Engineer: The target is L-dopachrome isomerase from Cyanophyceae.

Target sequence: MPLIKVKTSVSTPEKSQIESLLKVLSAKLAQHTGKPESYVMKAFEAEVPMTFAGTTEPVCYLEIKSVGTMKPEQTKAMSQDFCQEINQFLNVPKNRIYIDSLHL

Starting binder: MVRYVLFENDDYVFYVDIDEEKFEKLLEKFLKYVEKEGLSLDEDELEFLEEFFRENGVKVEKK

Predicted complex (target, then binder):
Amino acid sequence: MPLIKVKTSVSTPEKSQIESLLKVLSAKLAQHTGKPESYVMKAFEAEVPMTFAGTTEPVCYLEIKSVGTMKPEQTKAMSQDFCQEINQFLNVPKNRIYIDSLHL
Amino acid sequence: MVRYVLFENDDYVFYVDIDEEKFEKLLEKFLKYVEKEGLSLDEDELEFLEEFFRENGVKVEKK
């Protein structure tokens, strides 16, 4: 039962863009973990007050909560996919995308 | 108030609108309940989630 939480400082995207991003992230998590995509829980928050490196330029924080363990190589590959998708969908520079994987 | 999608397939989306702190506490309670009762989360996960959230005063919506 994985959970993907996206928090970003950017302005709220159109509802369909949010839904598309969350579906792509869910599909990527399912591909990397072998978990059923339908059971990937997800949430999105925009316009969250955030700073990084002393600026208010766009930033995104992605939190992944899952049971079980992944090898470091799998976590890195999955994070690279998430980083690419967030950059494309939200226009957040890749060096301002933070991904945290937490064990439930 | 945040929308948490709990389950999604081509036909249905199940979700709750709930505060982040409350969701995190309920999810933790749910996972402890599952472990304690030895429940299998295969095909019945959504049914267990709906019942658990309902029993804790949170309605799961479907669209």

Analyst: All structures here are model-generated, and their effects on binding are predicted rather than measured.

Engineer: The first step is Glu8Thr with Asp42Val. Binder Glu8 salt-bridges target Lys23 and Lys42 and hydrogen-bonds to Ser38 through the backbone, while Asp42 grazes Tyr39. Does this improve or worsen predicted binding?

Analyst: It worsens it greatly, leaving no reliable placement. Threonine cannot form those salt bridges, which may be why, though the valine could contribute.

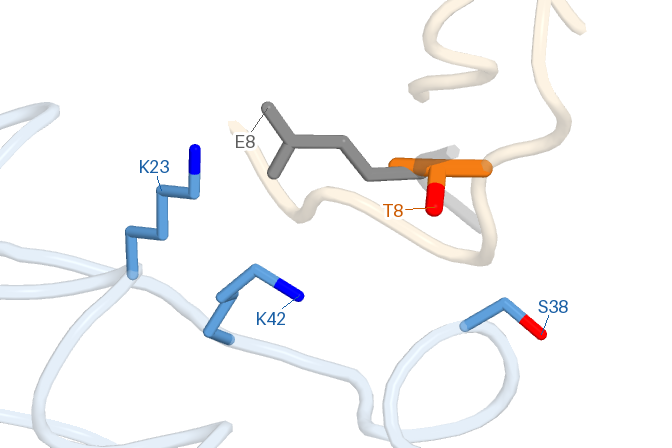
Glu8Thr by target Lys23, Ser38 and Lys42, with old side chains gray, new ones orange and the target blue. In every panel, a dashed line is a polar contact in that particular model; the discussion ignores those that don't recur across predictions.

Engineer: Do Phe7Leu, Glu8Ser and Glu43Met improve complementarity? Beside Glu8, Phe7 rests on target Ser38 and Tyr39; Glu43 brushes Tyr39.

Analyst: No, predicted binding falls sharply, and the docking is uncertain. Losing both a ring and a charge from the first strand is a plausible cause.

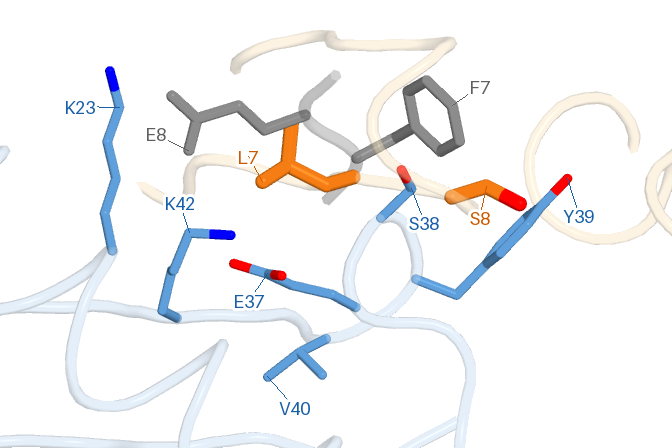
Phe7Leu and Glu8Ser overlaid on the earlier pose, near target Lys23, Ser38, Tyr39 and Lys42.

Engineer: What would you expect from Glu20Phe with Glu45Phe? Binder Glu20 pairs with target Lys5 and Lys7, and binder Glu45 lies against target Met1 and Tyr39.

Analyst: Probably much weaker binding. No dependable complex emerges, perhaps because phenylalanine leaves those lysines without their acidic partner.

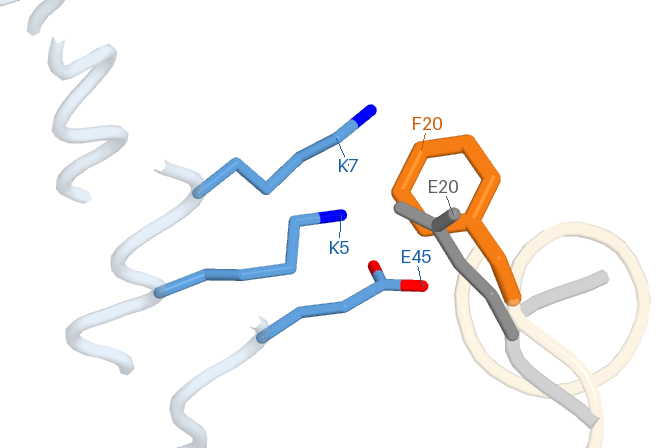
Glu20Phe by target Lys5, Lys7 and Glu45.

Engineer: How would Phe30Leu with Lys63His fare against the incumbent, still the starting design? Phe30 contacts target Met1, and Lys63 pairs with target Glu19, close to the like-charged Lys15.

Analyst: Likely worse. Leu30 hardly reaches Met1, His63 holds no lasting contact, and binder Glu45 leaves Met1 and Tyr39. New contacts with target Val67 and the Tyr39 backbone apparently don't compensate.

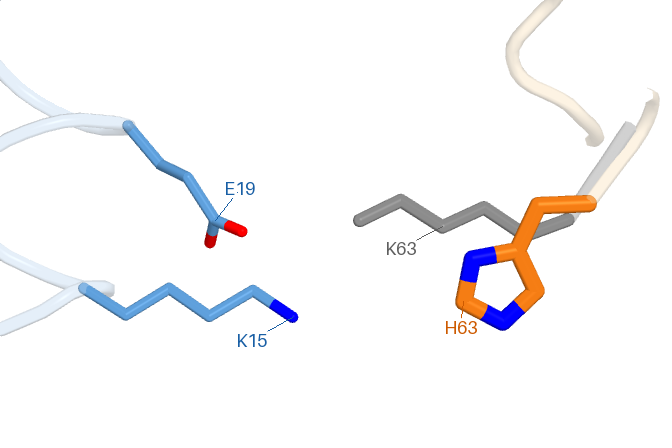
Lys63His by target Lys15 and Glu19.

Engineer: Do Asp42His and Glu45Asp help or hurt? Both original residues touch target Tyr39, and Glu45 also meets Met1.

Analyst: They hurt badly in the prediction, with no settled binding mode. Aspartate may be too short at 45, or histidine ill-suited to 42.

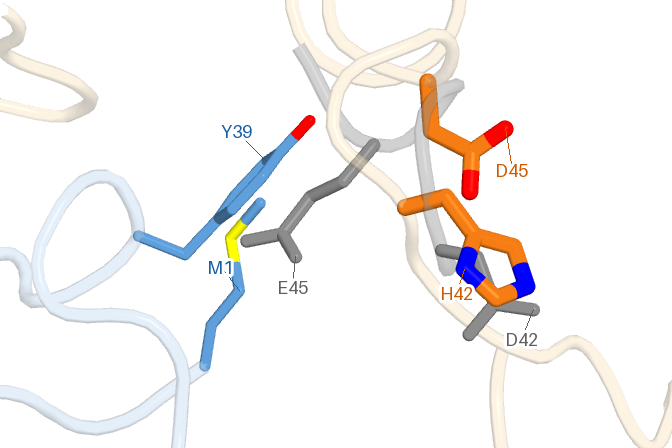
Glu45Asp and Asp42His by target Met1 and Tyr39.

Engineer: Do Leu6Trp and Phe7Trp give a better fit? Leu6 skims target Ser38 and Met41, next to Phe7 on Ser38 and Tyr39.

Analyst: No, the modelled binding is far worse and the placement doubtful. Two bulky indoles may crowd the strand's approach to the target.

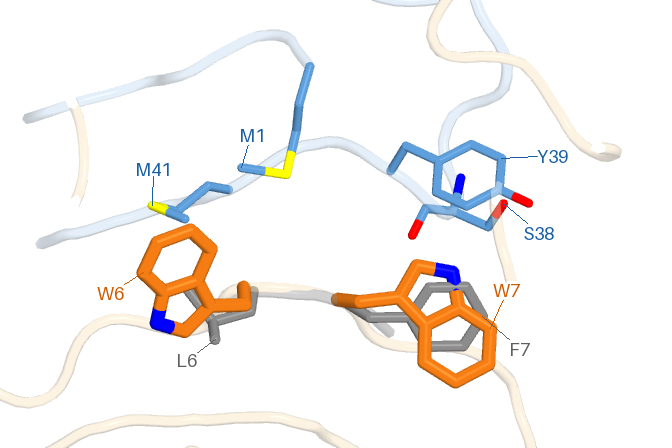
Leu6Trp and Phe7Trp by target Met1, Ser38, Tyr39 and Met41.

Engineer: What might Tyr4Leu with Phe30Tyr do to binding strength? Tyr4 lies across target Leu3, Lys5 and Ala43, and Phe30 sits on Met1.

Analyst: Probably weaken it severely; the binder finds no clear seat. Leucine may cover too little of that patch, or the added hydroxyl at 30 may suit nonpolar surroundings poorly.

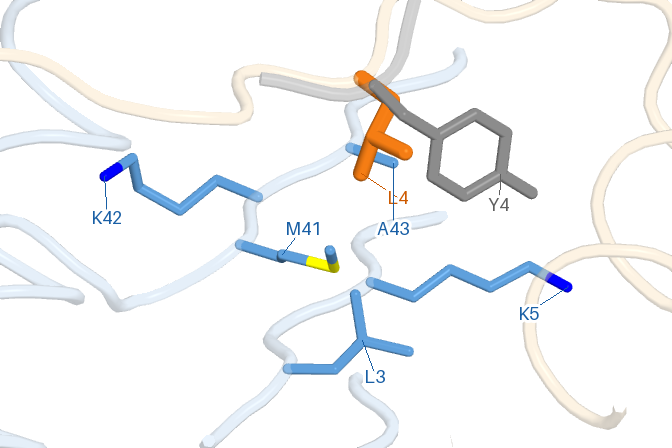
Tyr4Leu by target Leu3, Lys5 and Ala43.

Engineer: Were the binder to carry Glu24Asp and Glu45Gln, how would it compare? Glu24 bridges target Lys5 and Lys65 near the acidic Glu63; binder Glu45 meets Met1 and Tyr39.

Analyst: Likely better, and it becomes the incumbent. Asp24 keeps only the Lys5 bridge. Gln45 retains both contacts and hydrogen-bonds to the Tyr39 backbone, while binder Glu43 gains a backbone hydrogen bond with Tyr39 too. Glutamine offers glutamate's reach plus a donor group, which may help, although neither mutation is isolated.

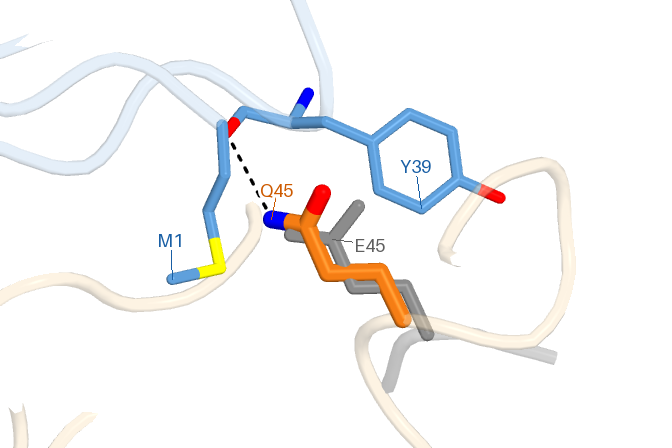
Glu45Gln by target Met1 and Tyr39.

Engineer: Next come Glu8Ser and Asp24Asn, at acids that pair with target Lys23, Lys42 and Lys5. Is predicted binding improved or worsened?

Analyst: Greatly worsened, with no trustworthy pose. Removing two negative charges from opposite a lysine-rich face probably costs too much attraction.

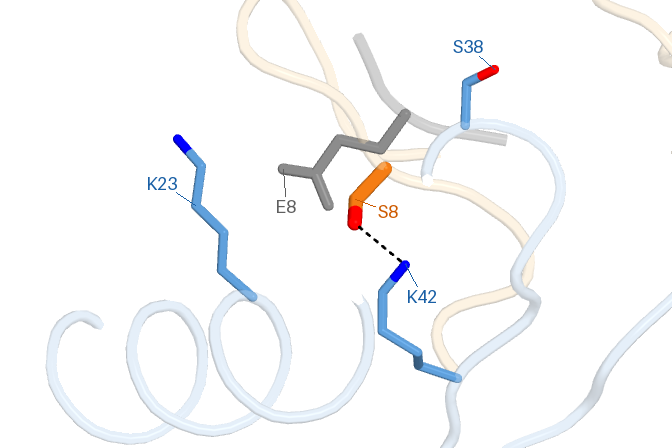
Glu8Ser by target Lys23, Ser38 and Lys42.

Engineer: Do Val2Leu, Leu31Met and Lys32Tyr improve complementarity? Val2 touches target Glu45, Leu31 touches Leu104, and Lys32 has no regular partner.

Analyst: Yes, predicted binding improves, so all three carry forward. Leu2 stays on target Glu45, Tyr32 remains uninvolved, and Met31 reaches both Met1 and Leu104. Its long, flexible chain may fill that space better, but the credit could be shared.

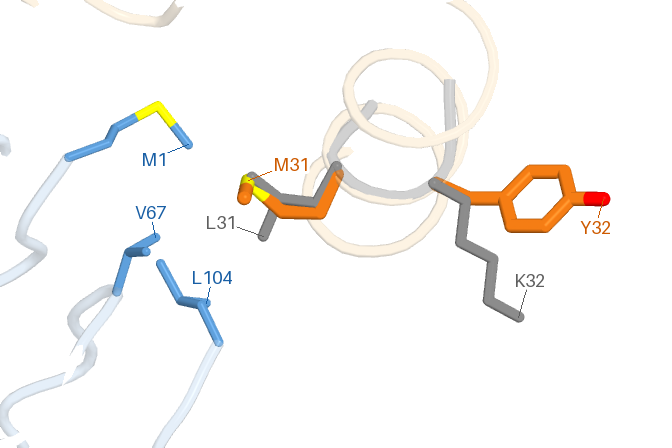
Leu31Met and Lys32Tyr by target Met1, Val67 and Leu104.

Engineer: What do you expect of Phe30Trp with Glu35Lys? Phe30 rests on target Met1, while Glu35 has no stable contact.

Analyst: Probably weaker binding. Lys35 meets target Val67 and Leu104, hydrogen-bonding to the latter's backbone, but Trp30 only grazes Met1. Binder Gln45 also loses Met1, and Glu8 loses its bridge to Lys23. The larger ring may disturb the fit despite gains elsewhere.

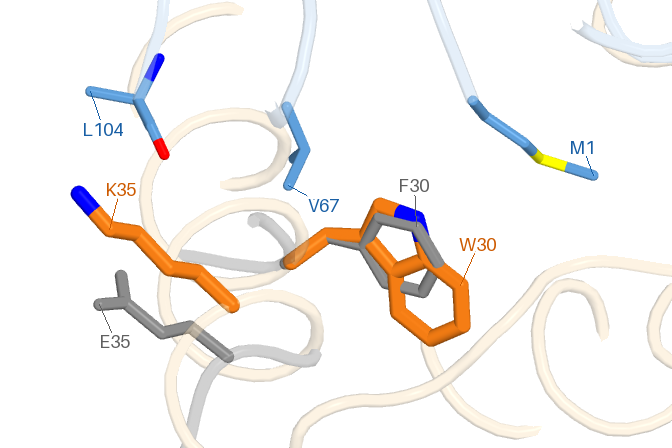
Glu35Lys and Phe30Trp by target Met1, Val67 and Leu104, with the old binder overlaid on the new pose.

Engineer: How would Val5Glu with Leu6Trp fare against the incumbent? Val5 leans on target Lys42, their backbones hydrogen-bonded, and Leu6 sits against Met41.

Analyst: Likely far worse, with its position unresolved. Glutamate favors strands less than valine does, and tryptophan may again be too bulky; either could upset the backbone pairing.

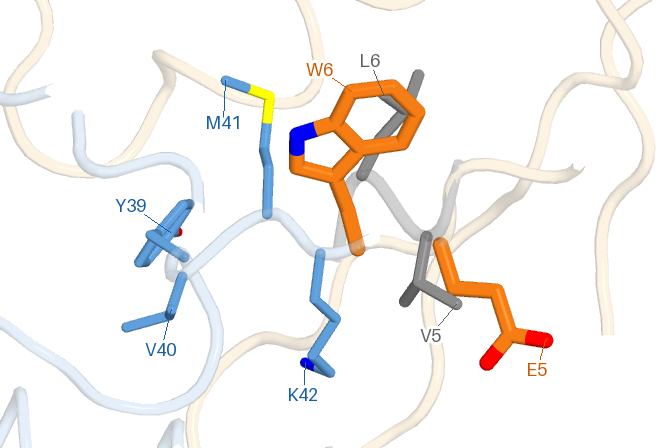
Leu6Trp and Val5Glu overlaid on the earlier pose, near target Tyr39, Met41 and Lys42.

Engineer: Do Leu6Gln and Met31Gly strengthen or weaken binding? Leu6 covers target Met41, and Met31 spans Met1 and Leu104.

Analyst: They are predicted to weaken it drastically, without a convincing complex. Both give up hydrophobic surface, and glycine may also loosen the helix.

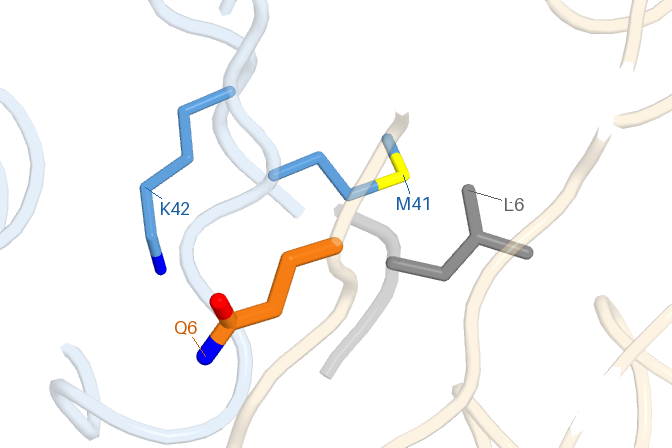
Leu6Gln overlaid on the earlier pose, near target Met41 and Lys42.

Engineer: Does Glu35Lys with Phe52Leu improve the interface? Neither original residue consistently touches the target.

Analyst: Yes, predicted binding improves, making this the incumbent. Lys35 lies against target Leu104, while Leu52 makes no lasting contact. As in step 11, binder Leu2 gains Ala43, Phe23 gains Leu3, and Tyr4 hydrogen-bonds to Lys5, though some contacts with Met1, Tyr39 and Leu104 go. The comparison suggests tryptophan was the earlier problem, but Leu52 may also help indirectly.

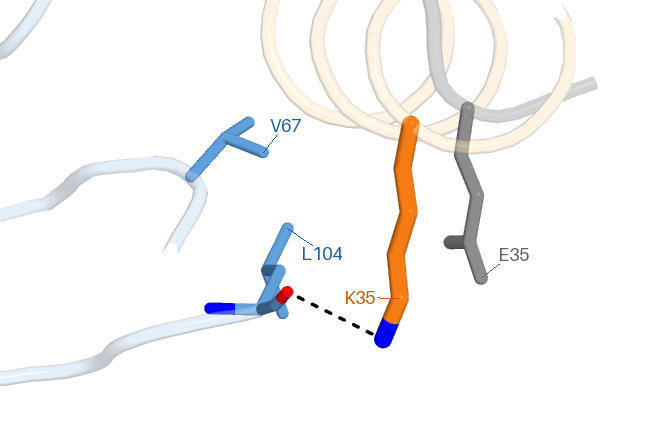
Glu35Lys by target Val67 and Leu104, with the old binder overlaid on the new pose.

Engineer: What would Arg3Glu with Leu41Asp do? Arg3 just brushes target Lys42 and Ala43, and Leu41, in a loop, now has no firm target contact.

Analyst: Probably weaken binding a great deal, leaving the pose in doubt. The contacts don't explain it; the binder's own fold might suffer.

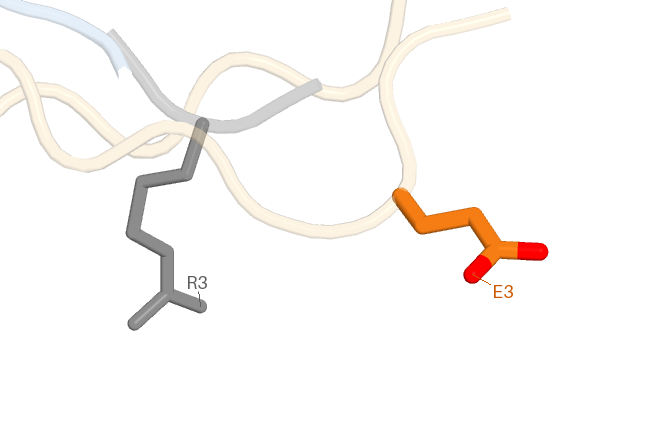
Arg3Glu overlaid on the earlier pose, with no target residue close enough to draw.

Engineer: And how would Met1Pro with Leu27Val compare? The binder's Met1 stays clear of the target, while Leu27 nestles against target Leu3 and Lys65.

Analyst: Likely far worse, with no assured docking. Valine is shorter and less suited to helices, so it may lose that packing, though proline's part is unknown.

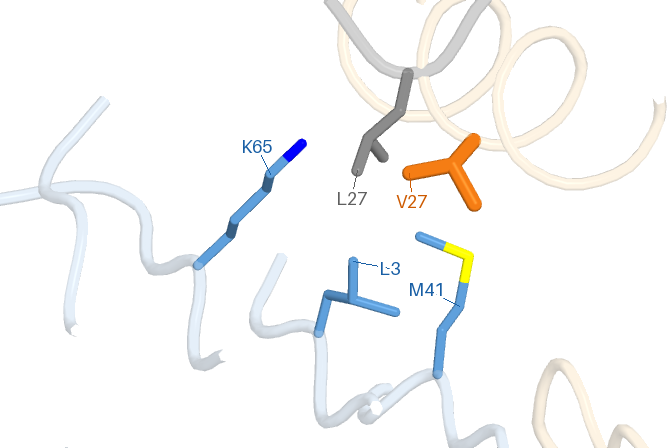
Leu27Val by target Leu3, Met41 and Lys65.

Engineer: Which design is best overall?

Analyst: The one from step 14, carrying Val2Leu, Glu24Asp, Leu31Met, Lys32Tyr, Glu35Lys, Glu45Gln and Phe52Leu. It is predicted to bind far better than the start, with a confidently modelled interface.

Final binder: MLRYVLFENDDYVFYVDIDEEKFDKLLEKFMYYVKKEGLSLDEDQLEFLEELFRENGVKVEKK

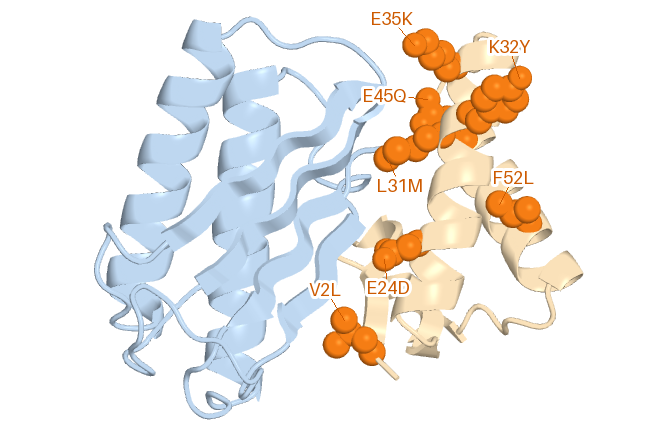
The final complex, with the target pale blue, the binder pale orange and changed side chains as orange spheres.

Engineer: What does this target want from a binder?

Analyst: The predictions favor a first strand whose backbone pairs with target Lys42 and Ser38 through binder Val5 and Glu8. Along it, they favor Tyr4 over target Leu3, Lys5 and Ala43, Leu6 on Met41, and Phe7 on Tyr39. Acids at binder positions 8, 20 and 24 answer target Lys42, Lys7 and Lys5.

The helices supply mostly hydrophobic cover: Phe23 and Leu27 on target Leu3, Phe30 on Met1, and Met31 and Lys35 toward Leu104. Position 45 suits a long, neutral hydrogen-bond donor near target Met1 and Tyr39.

Mutations always came in groups, so individual blame is tentative. Still, the predictions argue against neutralizing those acids, putting tryptophan at 6, 7 or 30, replacing Phe30 at all, or shrinking the side chains at 4, 27 and 31.